Client: An aspartate on one of this target's helices is hydrogen-bonded by three binder side chains at once. The target is a bacterial SGNH hydrolase-type esterase domain-containing protein: MKKTILSILIILTIINATSAQDIARKGKRFLYIGDSITDGNWGEGGAKPSSERNHWDQNHIFGSGYMYLCAAHFMRIFPEQGYVFYNRGISGNALDDLEKRWKDDVLEINPDILSILIGTNDIARYLGSGTDKEFDLVAWDTKYRNLLDLSLEKNPNLKIVLCTPFAYETENLNKQGPWTLRHRLLGECSKIIEKIASDYNAVLVPFDKLYDNLLGRYPDVPTTYWLWDGIHPTAAAHKRMADMWIEKTAVLF

The starting design is a 65-residue minibinder: MEFFDRFFDEQERRNGGYLSPSDFDDEFADEFYEEFGMDVNTPEGFRFFAEQLREYAKKNGYDLY

Computed backbone of the complex, before any changes:
């Protein structure tokens, strides 16, 4: 009798905790993962692991980039939906770094919408390595797909948003390796991501095409107005990136 | 579609034809409601607005963002 009453109380407590958690989680969880372009110093983290950052300070939890602007927009228009936004960008990361932290920074968060922007540092590291080997695009493709497969195994209803990486020719980047090779390899990464988006029925956000259009529309504006070192967006470019992300993902709502 | 004609005319006047689904304010939200019976500040209304904006831009040869 006493043991049976305790078992019933534990079960009722678990049920109530689950019900309270379900009520408190009213809306979708949006997760943005990537590198410095996504990071924006969220949680005052520098390049620290996500677990070592500030997760409570509302002044800093989104960082200063395009994902903050996306979150601000959706929070402004949907104050009653209970949407929650997570920044998991870490400066300097490549696809291998995302793989190493995927359990903690993606699977444990268990998002409803996952957005990935990665690839620029993969190519930068390759160009800086001094290797004679070709960049292994097949291995990169396979790893990217494996991360999505893990995520869909965790959440079969996951909505996926894939962003293409970018860099544009500047004097700074020409000093860091041959531009024509960087341009070609990033183009190959973007083609891989386009194919993955099609295969996984994911939303594609082609940021490389955004920058092509900006440079074409404003030919007298220097590239550094948008990408101050050829890689990192300015405030103006972050706003354009957010605008594209918001439009491309409207189908998910 | 009368709403999108006014919306595009205002964007052309303000910023030379830069168009974005994030560029609406309370005035356009009220006009959108009067035209479509939808609150653009709901998920369904936002999705409908963005879909119609894309179709309008395609039909009229405008680029978004």
């Amino acid at each position: 009798m006493k043991k049976t009453i305790l078992s019933i109380l534990i079960i009722l407590t678990i049920i109530n905790a689950t019900s309270a958690q379900d009520i408190a989680r009213k809306g979708k969880r949006f997760l943005y993962i990537g590198d410095s372009i996504t990071d924006g110093n969220w949680g005052e983290g520098g390049a620290k692991p996500s677990s070592e950052r500030n997760h409570w300070d509302q002044n800093h939890i989104f960082g200063s980039g395009y994902m903050y602007l996306c979150a601000a927009h959706f929070m402004r228009i949907f104050p009653e939906q209970g949407y929650v936004f997570y920044n998991r960008g870490i400066s300097g990361n490549a696809l291998d770094d995302l793989e190493k932290r995927w359990k903690d920074d993606v699977l444990e968060i268990n998002p409803d919408i996952l957005s990935i922007l990665i690839g620029t540092n993969d190519i930068a590291r390759y160009l800086g390595s001094g290797t004679d080997k070709e960049f292994d695009l097949v291995a990169w493709d396979t790893k990217y797909r494996n991360l999505l497969d893990l995520s869909l195994e965790k959440n079969p209803n996951l909505k996926i948003v894939l962003c293409t990486p970018f860099a544009y020719e500047t004097e700074n980047l020409n000093k860091q390796g041959p531009w024509t090779l960087r341009h070609r390899l990033l183009g190959e990464c973007s083609k891989i991501i386009e194919k993955i988006a099609s295969d996984y029925n994911a939303v594609l956000v082609p940021f490389d095409k955004l920058y092509d259009n900006l440079l074409g529309r404003y030919p007298d504006v220097p590239t550094t107005y948008w990408l101050w070192d050829g890689i990192h967006p300015t405030a103006a470019a972050h706003k354009r990136m957010a605008d594209m992300w918001i439009e491309k993902t409207a189908v998910l709502f | 579609m009368e709403f999108f004609d006014r919306f595009f005319d205002e964007q052309e006047r303000r910023n030379g034809g830069y168009l974005s689904p994030s560029d609406f304010d309370d005035e356009f939200a009220d006009e959108f409601y009067e035209e479509f019976g939808m609150d653009v500040n709901t998920p369904e209304g936002f999705r409908f607005f963005a879909e119609q904006l894309r179709e309008y831009a395609k039909k009229n040869g405008y680029d978004l963002y």

What surrounds that aspartate?

Consultant: That is target D243, held by binder Y18, S20 and S22. Nearby are the target's charged K239, R240 and E247, and a hydrophobic patch including F74, I77, F78, I246, A250 and F253. Every residue numbered above 65 is the target's. All structures and binding outcomes here are computed predictions, not measurements.

Client: What affinity change is expected for binder Y65K?

Consultant: A large decrease. The terminal tyrosine lies against target L210, D243, M244 and E247 and hydrogen-bonds to E247. The mutant cannot be placed reliably, suggesting that lysine is a poor substitute for that broad ring. The starting design remains the parent, meaning the best so far.

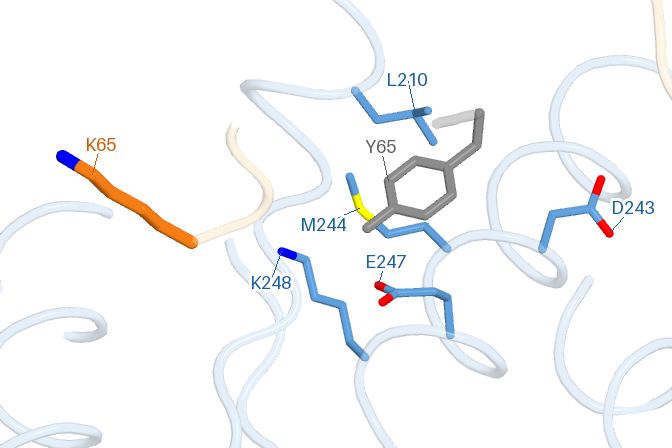
Y65K laid onto the parent's pose near target L210, M244 and E247, with the old side chain gray, the new orange and target residues blue. The close-ups each come from a single predicted structure, whose polar contacts are dashed; the text follows the consensus of the predictions, so the two can differ.

Client: Is binding predicted to be tighter or looser after S22D?

Consultant: Neither, really, so serine stays. In its loop, it touches H73 and hydrogen-bonds to K239 and D243. Aspartate forms a salt bridge with K239 but sits near the negative D243, and the pose shifts. Attraction and repulsion may cancel.

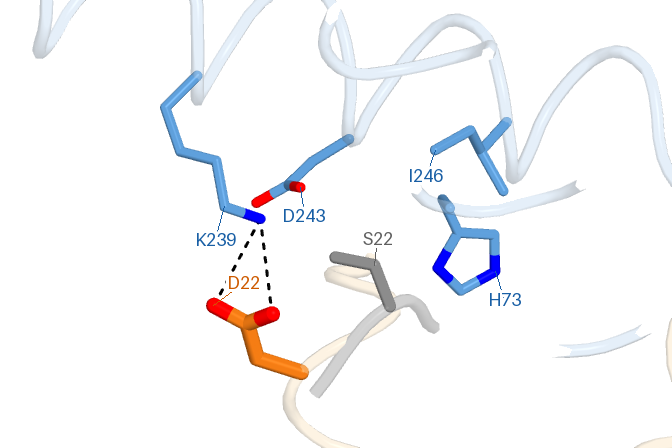
S22D beside target H73, K239 and D243.

Client: What is the modelled consequence of F24N, F46L and L64Q together?

Consultant: Decline, and a steep one. In the parent, binder F24 grazes R76, F46 reaches from the fourth helix into the hydrophobic patch, and L64 rests on E247. The mutant has no dependable pose. Lost nonpolar surface is a plausible cause, but no single replacement can be blamed.

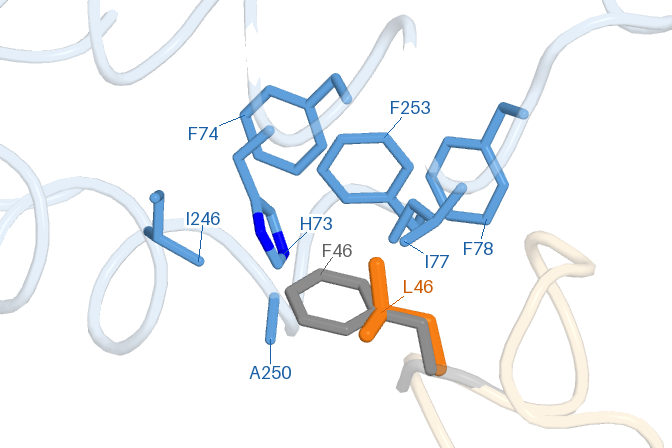
F46L laid onto the parent's pose among target F74, I77, F78 and I246.

Client: Does S20H bring stronger predicted binding than the parent's?

Consultant: No, it about matches the parent and is not kept. The loop serine hydrogen-bonds to D243. Histidine leans on that residue and bonds to its backbone, apparently an even trade.

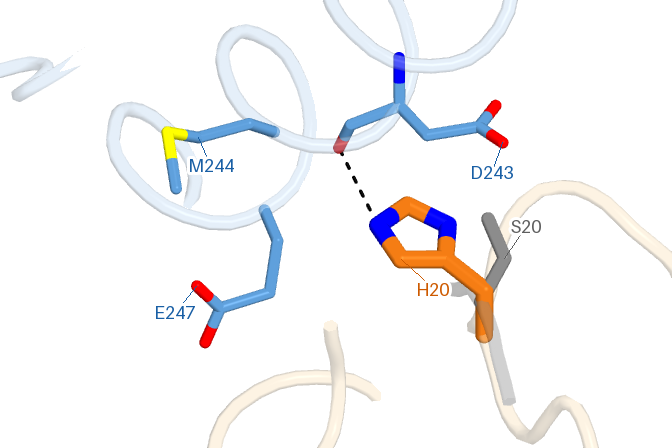
S20H near target D243, M244 and E247.

Client: Does the P21V mutant lose affinity in the predictions?

Consultant: No, it gains a great deal. Proline touches E247, while valine also reaches the hydrophobic I246. Binder S22 and F24 add backbone hydrogen bonds to R76 and binder D63 meets R217, although Y65 loses its bond to E247. Removing proline's constraint may let the loop settle closer. This mutant becomes the parent.

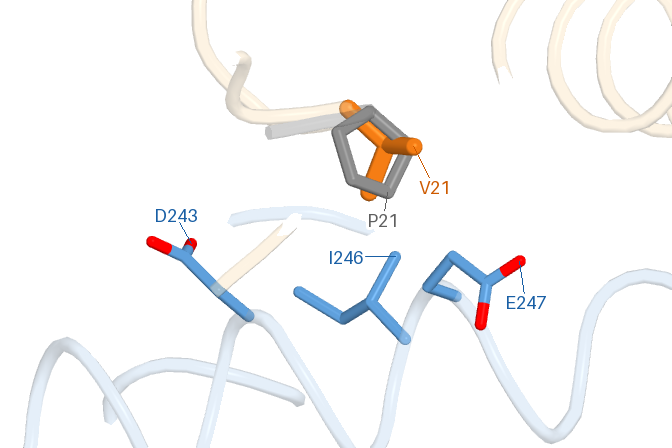
P21V beside target I246 and E247.

Client: How is affinity expected to change with P43F, F46M and R47D?

Consultant: It falls sharply. All three sit on the binder's fourth helix, where P43 contacts F78, Q81 and F253, F46 occupies the patch, and R47 lies along V251 and F253. No trustworthy pose emerges, and their effects cannot be separated.

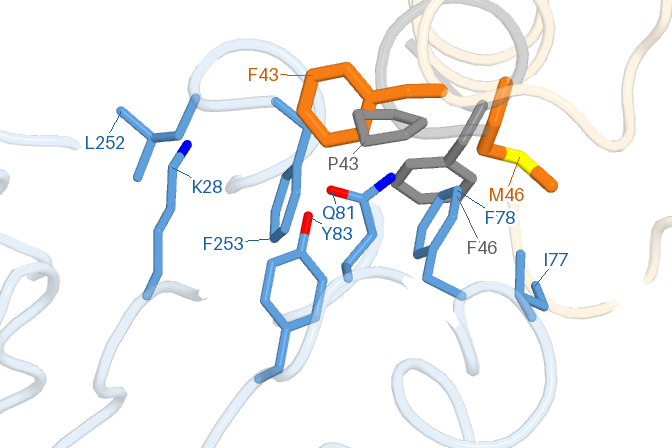
F46M and P43F near target I77, F78, Q81 and F253.

Client: Tighter or looser modelled binding after F46W alone?

Consultant: Much looser. Tryptophan keeps most of the patch but exchanges F74 for H73. Binder F24 leaves H73 and I77, and S22 loses its backbone bond to R76. The larger ring may displace the neighbouring binder loop.

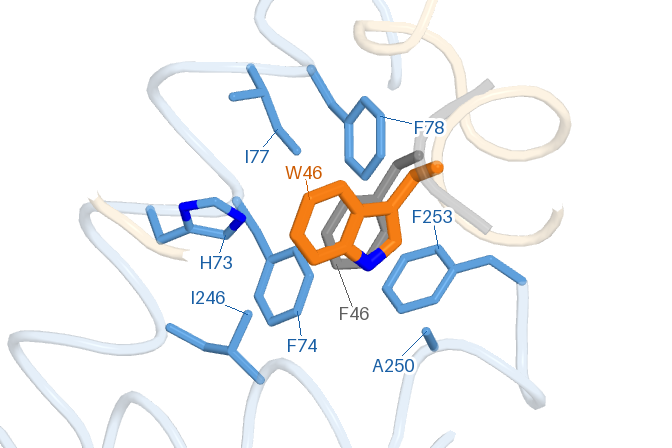
F46W among target H73, F74, I77 and F78.

Client: What verdict describes the predicted effect of S22T?

Consultant: Improvement. Threonine retains the H73 contact and the hydrogen bonds to K239 and D243. Its branched side chain may steady the loop, but the contacts do not explain the gain: both backbone bonds to R76 disappear, as does F24's packing. T22 joins V21 in the parent.

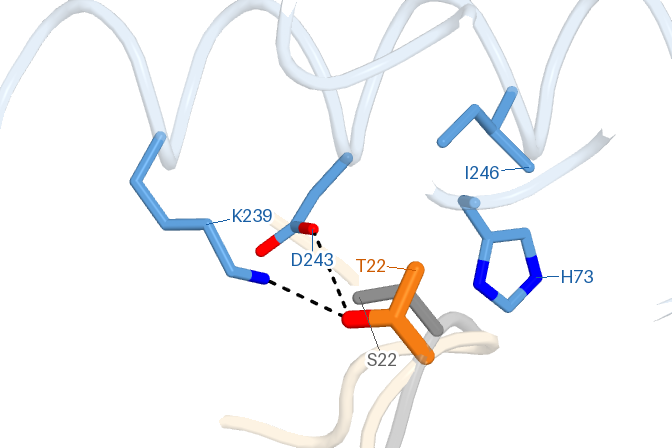
S22T beside target H73, K239 and D243.

Client: Does E2R strengthen computed binding over that parent?

Consultant: No, binding weakens. Neither side chain at this binder loop position makes lasting contact with the target. Elsewhere, Y65 regains its hydrogen bond to E247 and D63 loses one to N213, which leaves the cause unclear.

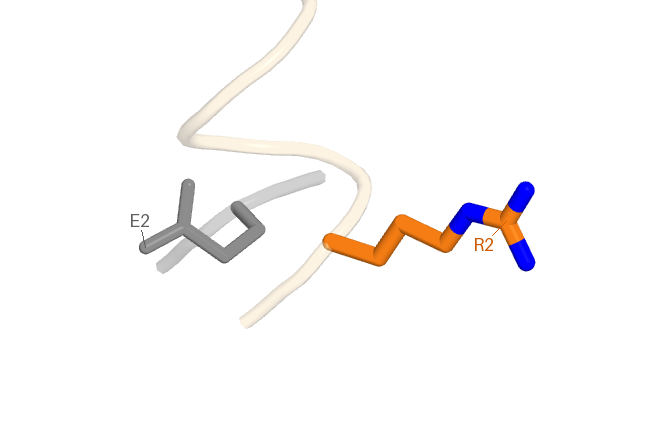
E2R, with no target residue close enough to draw.

Client: Is R54F expected to cost affinity?

Consultant: Yes, a lot. From the fourth helix, arginine forms a salt bridge with E247 and hydrogen-bonds to its backbone. Phenylalanine can do neither and finds no stable contact, which probably explains the drop. Binder D63 also loses its salt bridge to R217.

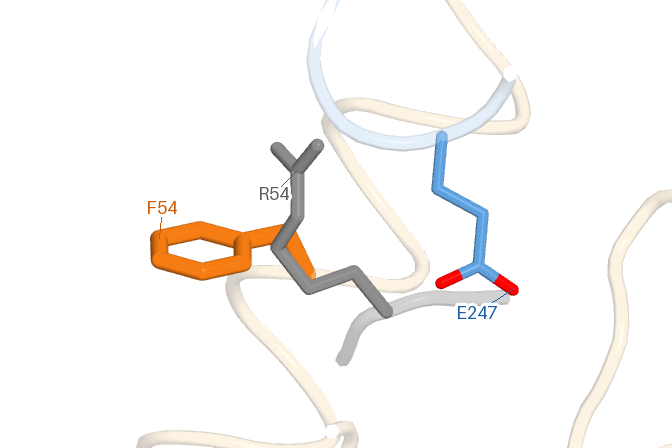
R54F near target E247.

Client: What is the expected affinity change for R47V?

Consultant: A decrease. Arginine lies against V251 and F253 and hydrogen-bonds to the V251 backbone. Valine keeps only F253, and binder T22 loses its bond to D243. Reach and a polar tip seem useful even beside a hydrophobic patch.

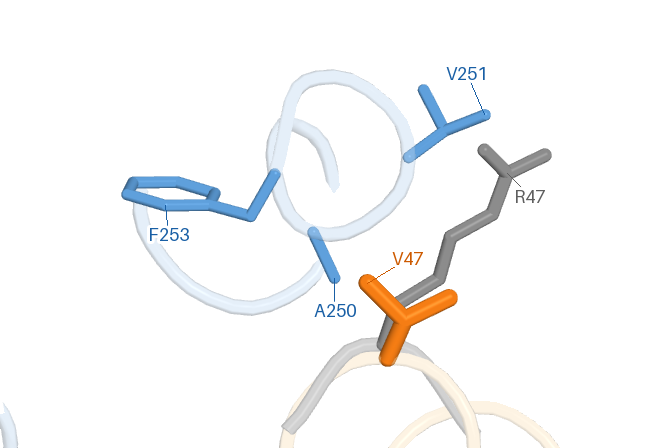
R47V beside target V251 and F253.

Client: Does T22L make predicted binding tighter or looser?

Consultant: Far looser. Leucine touches H73, D243 and I246 but gives up the hydrogen bonds to K239 and D243. Binder V21 loses I246, and D63 its bonds to N213 and R217. Since serine, aspartate and threonine all fare better, this position appears to favor a small polar partner for K239.

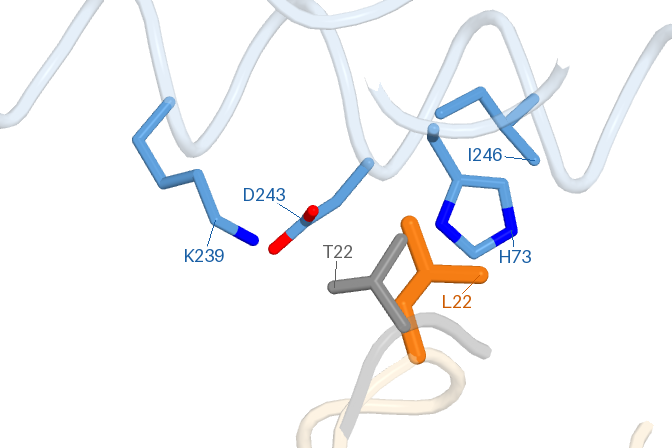
T22L among target H73, K239, D243 and I246.

Client: A verdict on the modelled consequence of S20Y?

Consultant: Decline, a large one. Tyrosine trades serine's hydrogen bond to D243 for one to R240 and rests against both, while binder Y18 loses its hold on those same residues. Histidine is tolerated here, so the longer tyrosine may be crowding Y18 out.

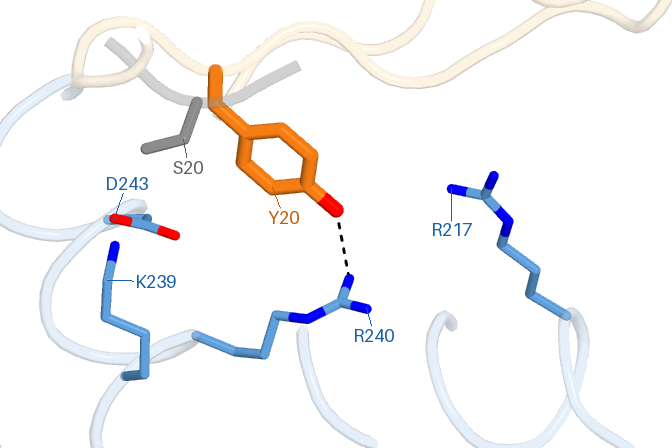
S20Y near target R240 and D243.

Client: Is Y18R predicted to bind more strongly than the parent?

Consultant: No, more weakly. The loop tyrosine lies against R240 and hydrogen-bonds to D243. Arginine makes a salt bridge with D243 but brings positive charge close to R240, and binder S20 loses its bond to D243. Those costs seem to outweigh the new pairing.

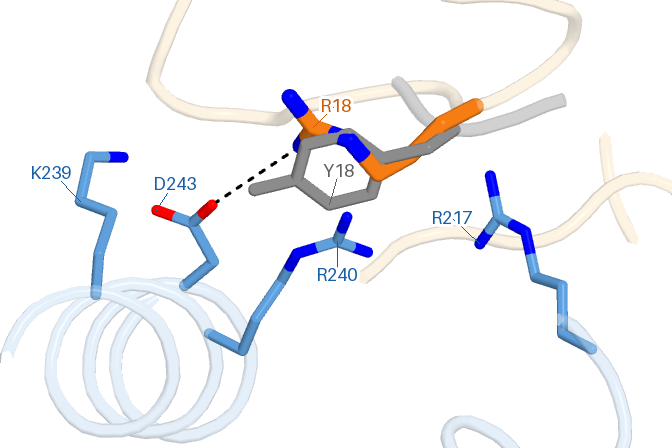
Y18R beside target R240 and D243.

Client: Does combining P43I, F46N and R54K lose computed affinity?

Consultant: Yes, heavily, and no reliable pose remains. These replacements alter the fourth helix's contacts with both the patch and E247. Polar asparagine should suit that patch poorly, but its share of the loss is unknown.

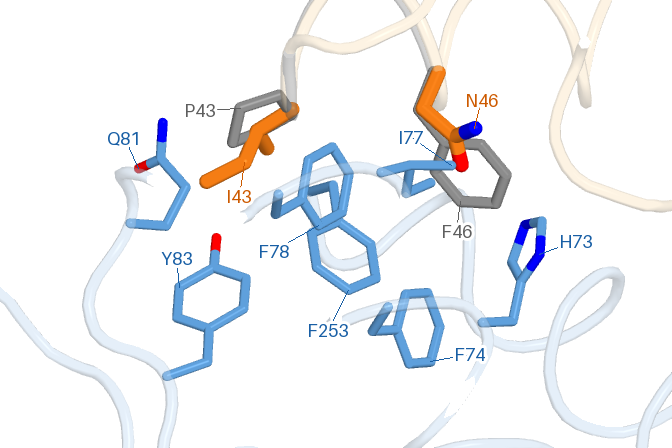
F46N and P43I laid onto the parent's pose near target I77, F78 and F253.

Client: What affinity change is expected from D30E, M38V and N41Y?

Consultant: An increase. Binder positions 30, in the third helix, and 38, in a loop, make no persistent target contact before or after. Loop residue 41 touches I77 as either asparagine or tyrosine. Binder F24 recovers H73, I77 and its backbone bond to R76, while F46 loses F74 and F253. A ring may suit I77 better, but the credit belongs to the set, and all three enter the parent.

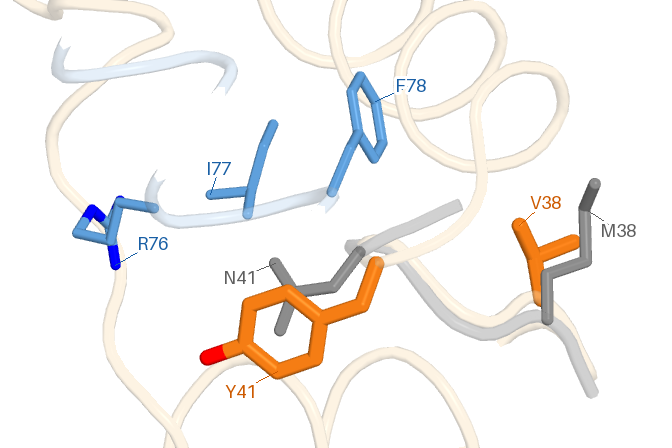
N41Y and M38V with target R76, I77 and F78.

Client: Tighter or looser predicted binding after F46H, L64M and Y65F?

Consultant: Much looser. Histidine brings polarity into the patch, exchanging I77 and I246 for F74 and F253. Methionine touches E247 as leucine does. Phenylalanine, lacking tyrosine's hydroxyl, loses L210 and a hydrogen bond to K248, and its backbone bond moves from R217 to R240. Any of the three could contribute.

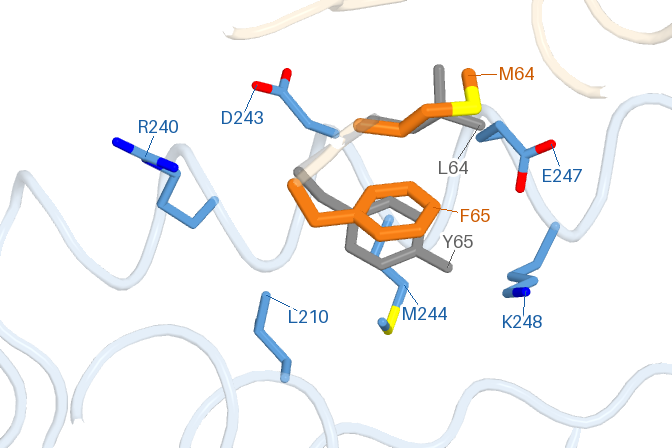
Y65F and L64M near target L210, M244, E247 and K248.

Client: Which design comes out best overall?

Consultant: The one carrying P21V, S22T, D30E, M38V and N41Y, predicted to bind far better than the start, with a confidently modelled interface: MEFFDRFFDEQERRNGGYLSVTDFDDEFAEEFYEEFGVDVYTPEGFRFFAEQLREYAKKNGYDLY

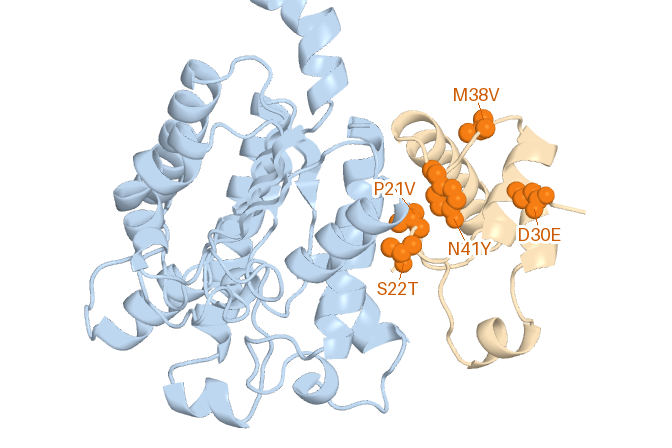
The final complex, with the target pale blue, the binder pale orange and side chains that differ from the start as orange spheres.

Client: What does this target want from a binder?

Consultant: Around target K239, R240 and D243, the predictions favor neutral hydrogen-bonding side chains: tyrosine at binder position 18, serine or histidine at 20, and threonine at 22. Valine at 21 adds nonpolar contact with I246.

On the hydrophobic patch they favor phenylalanine at 46, accompanied in the best design by F24, Y41 and P43. Arginines at 47 and 54 reach the V251 backbone and E247 respectively. At the binder's tail, Y65 covers L210 and M244 while D63 pairs with R217.

They disfavor tryptophan at 46, tyrosine at 20, leucine at 22, positive residues in place of Y18 or Y65, and hydrophobic substitutes for those two arginines. An added salt bridge brings no predicted gain here when it also puts like charges side by side.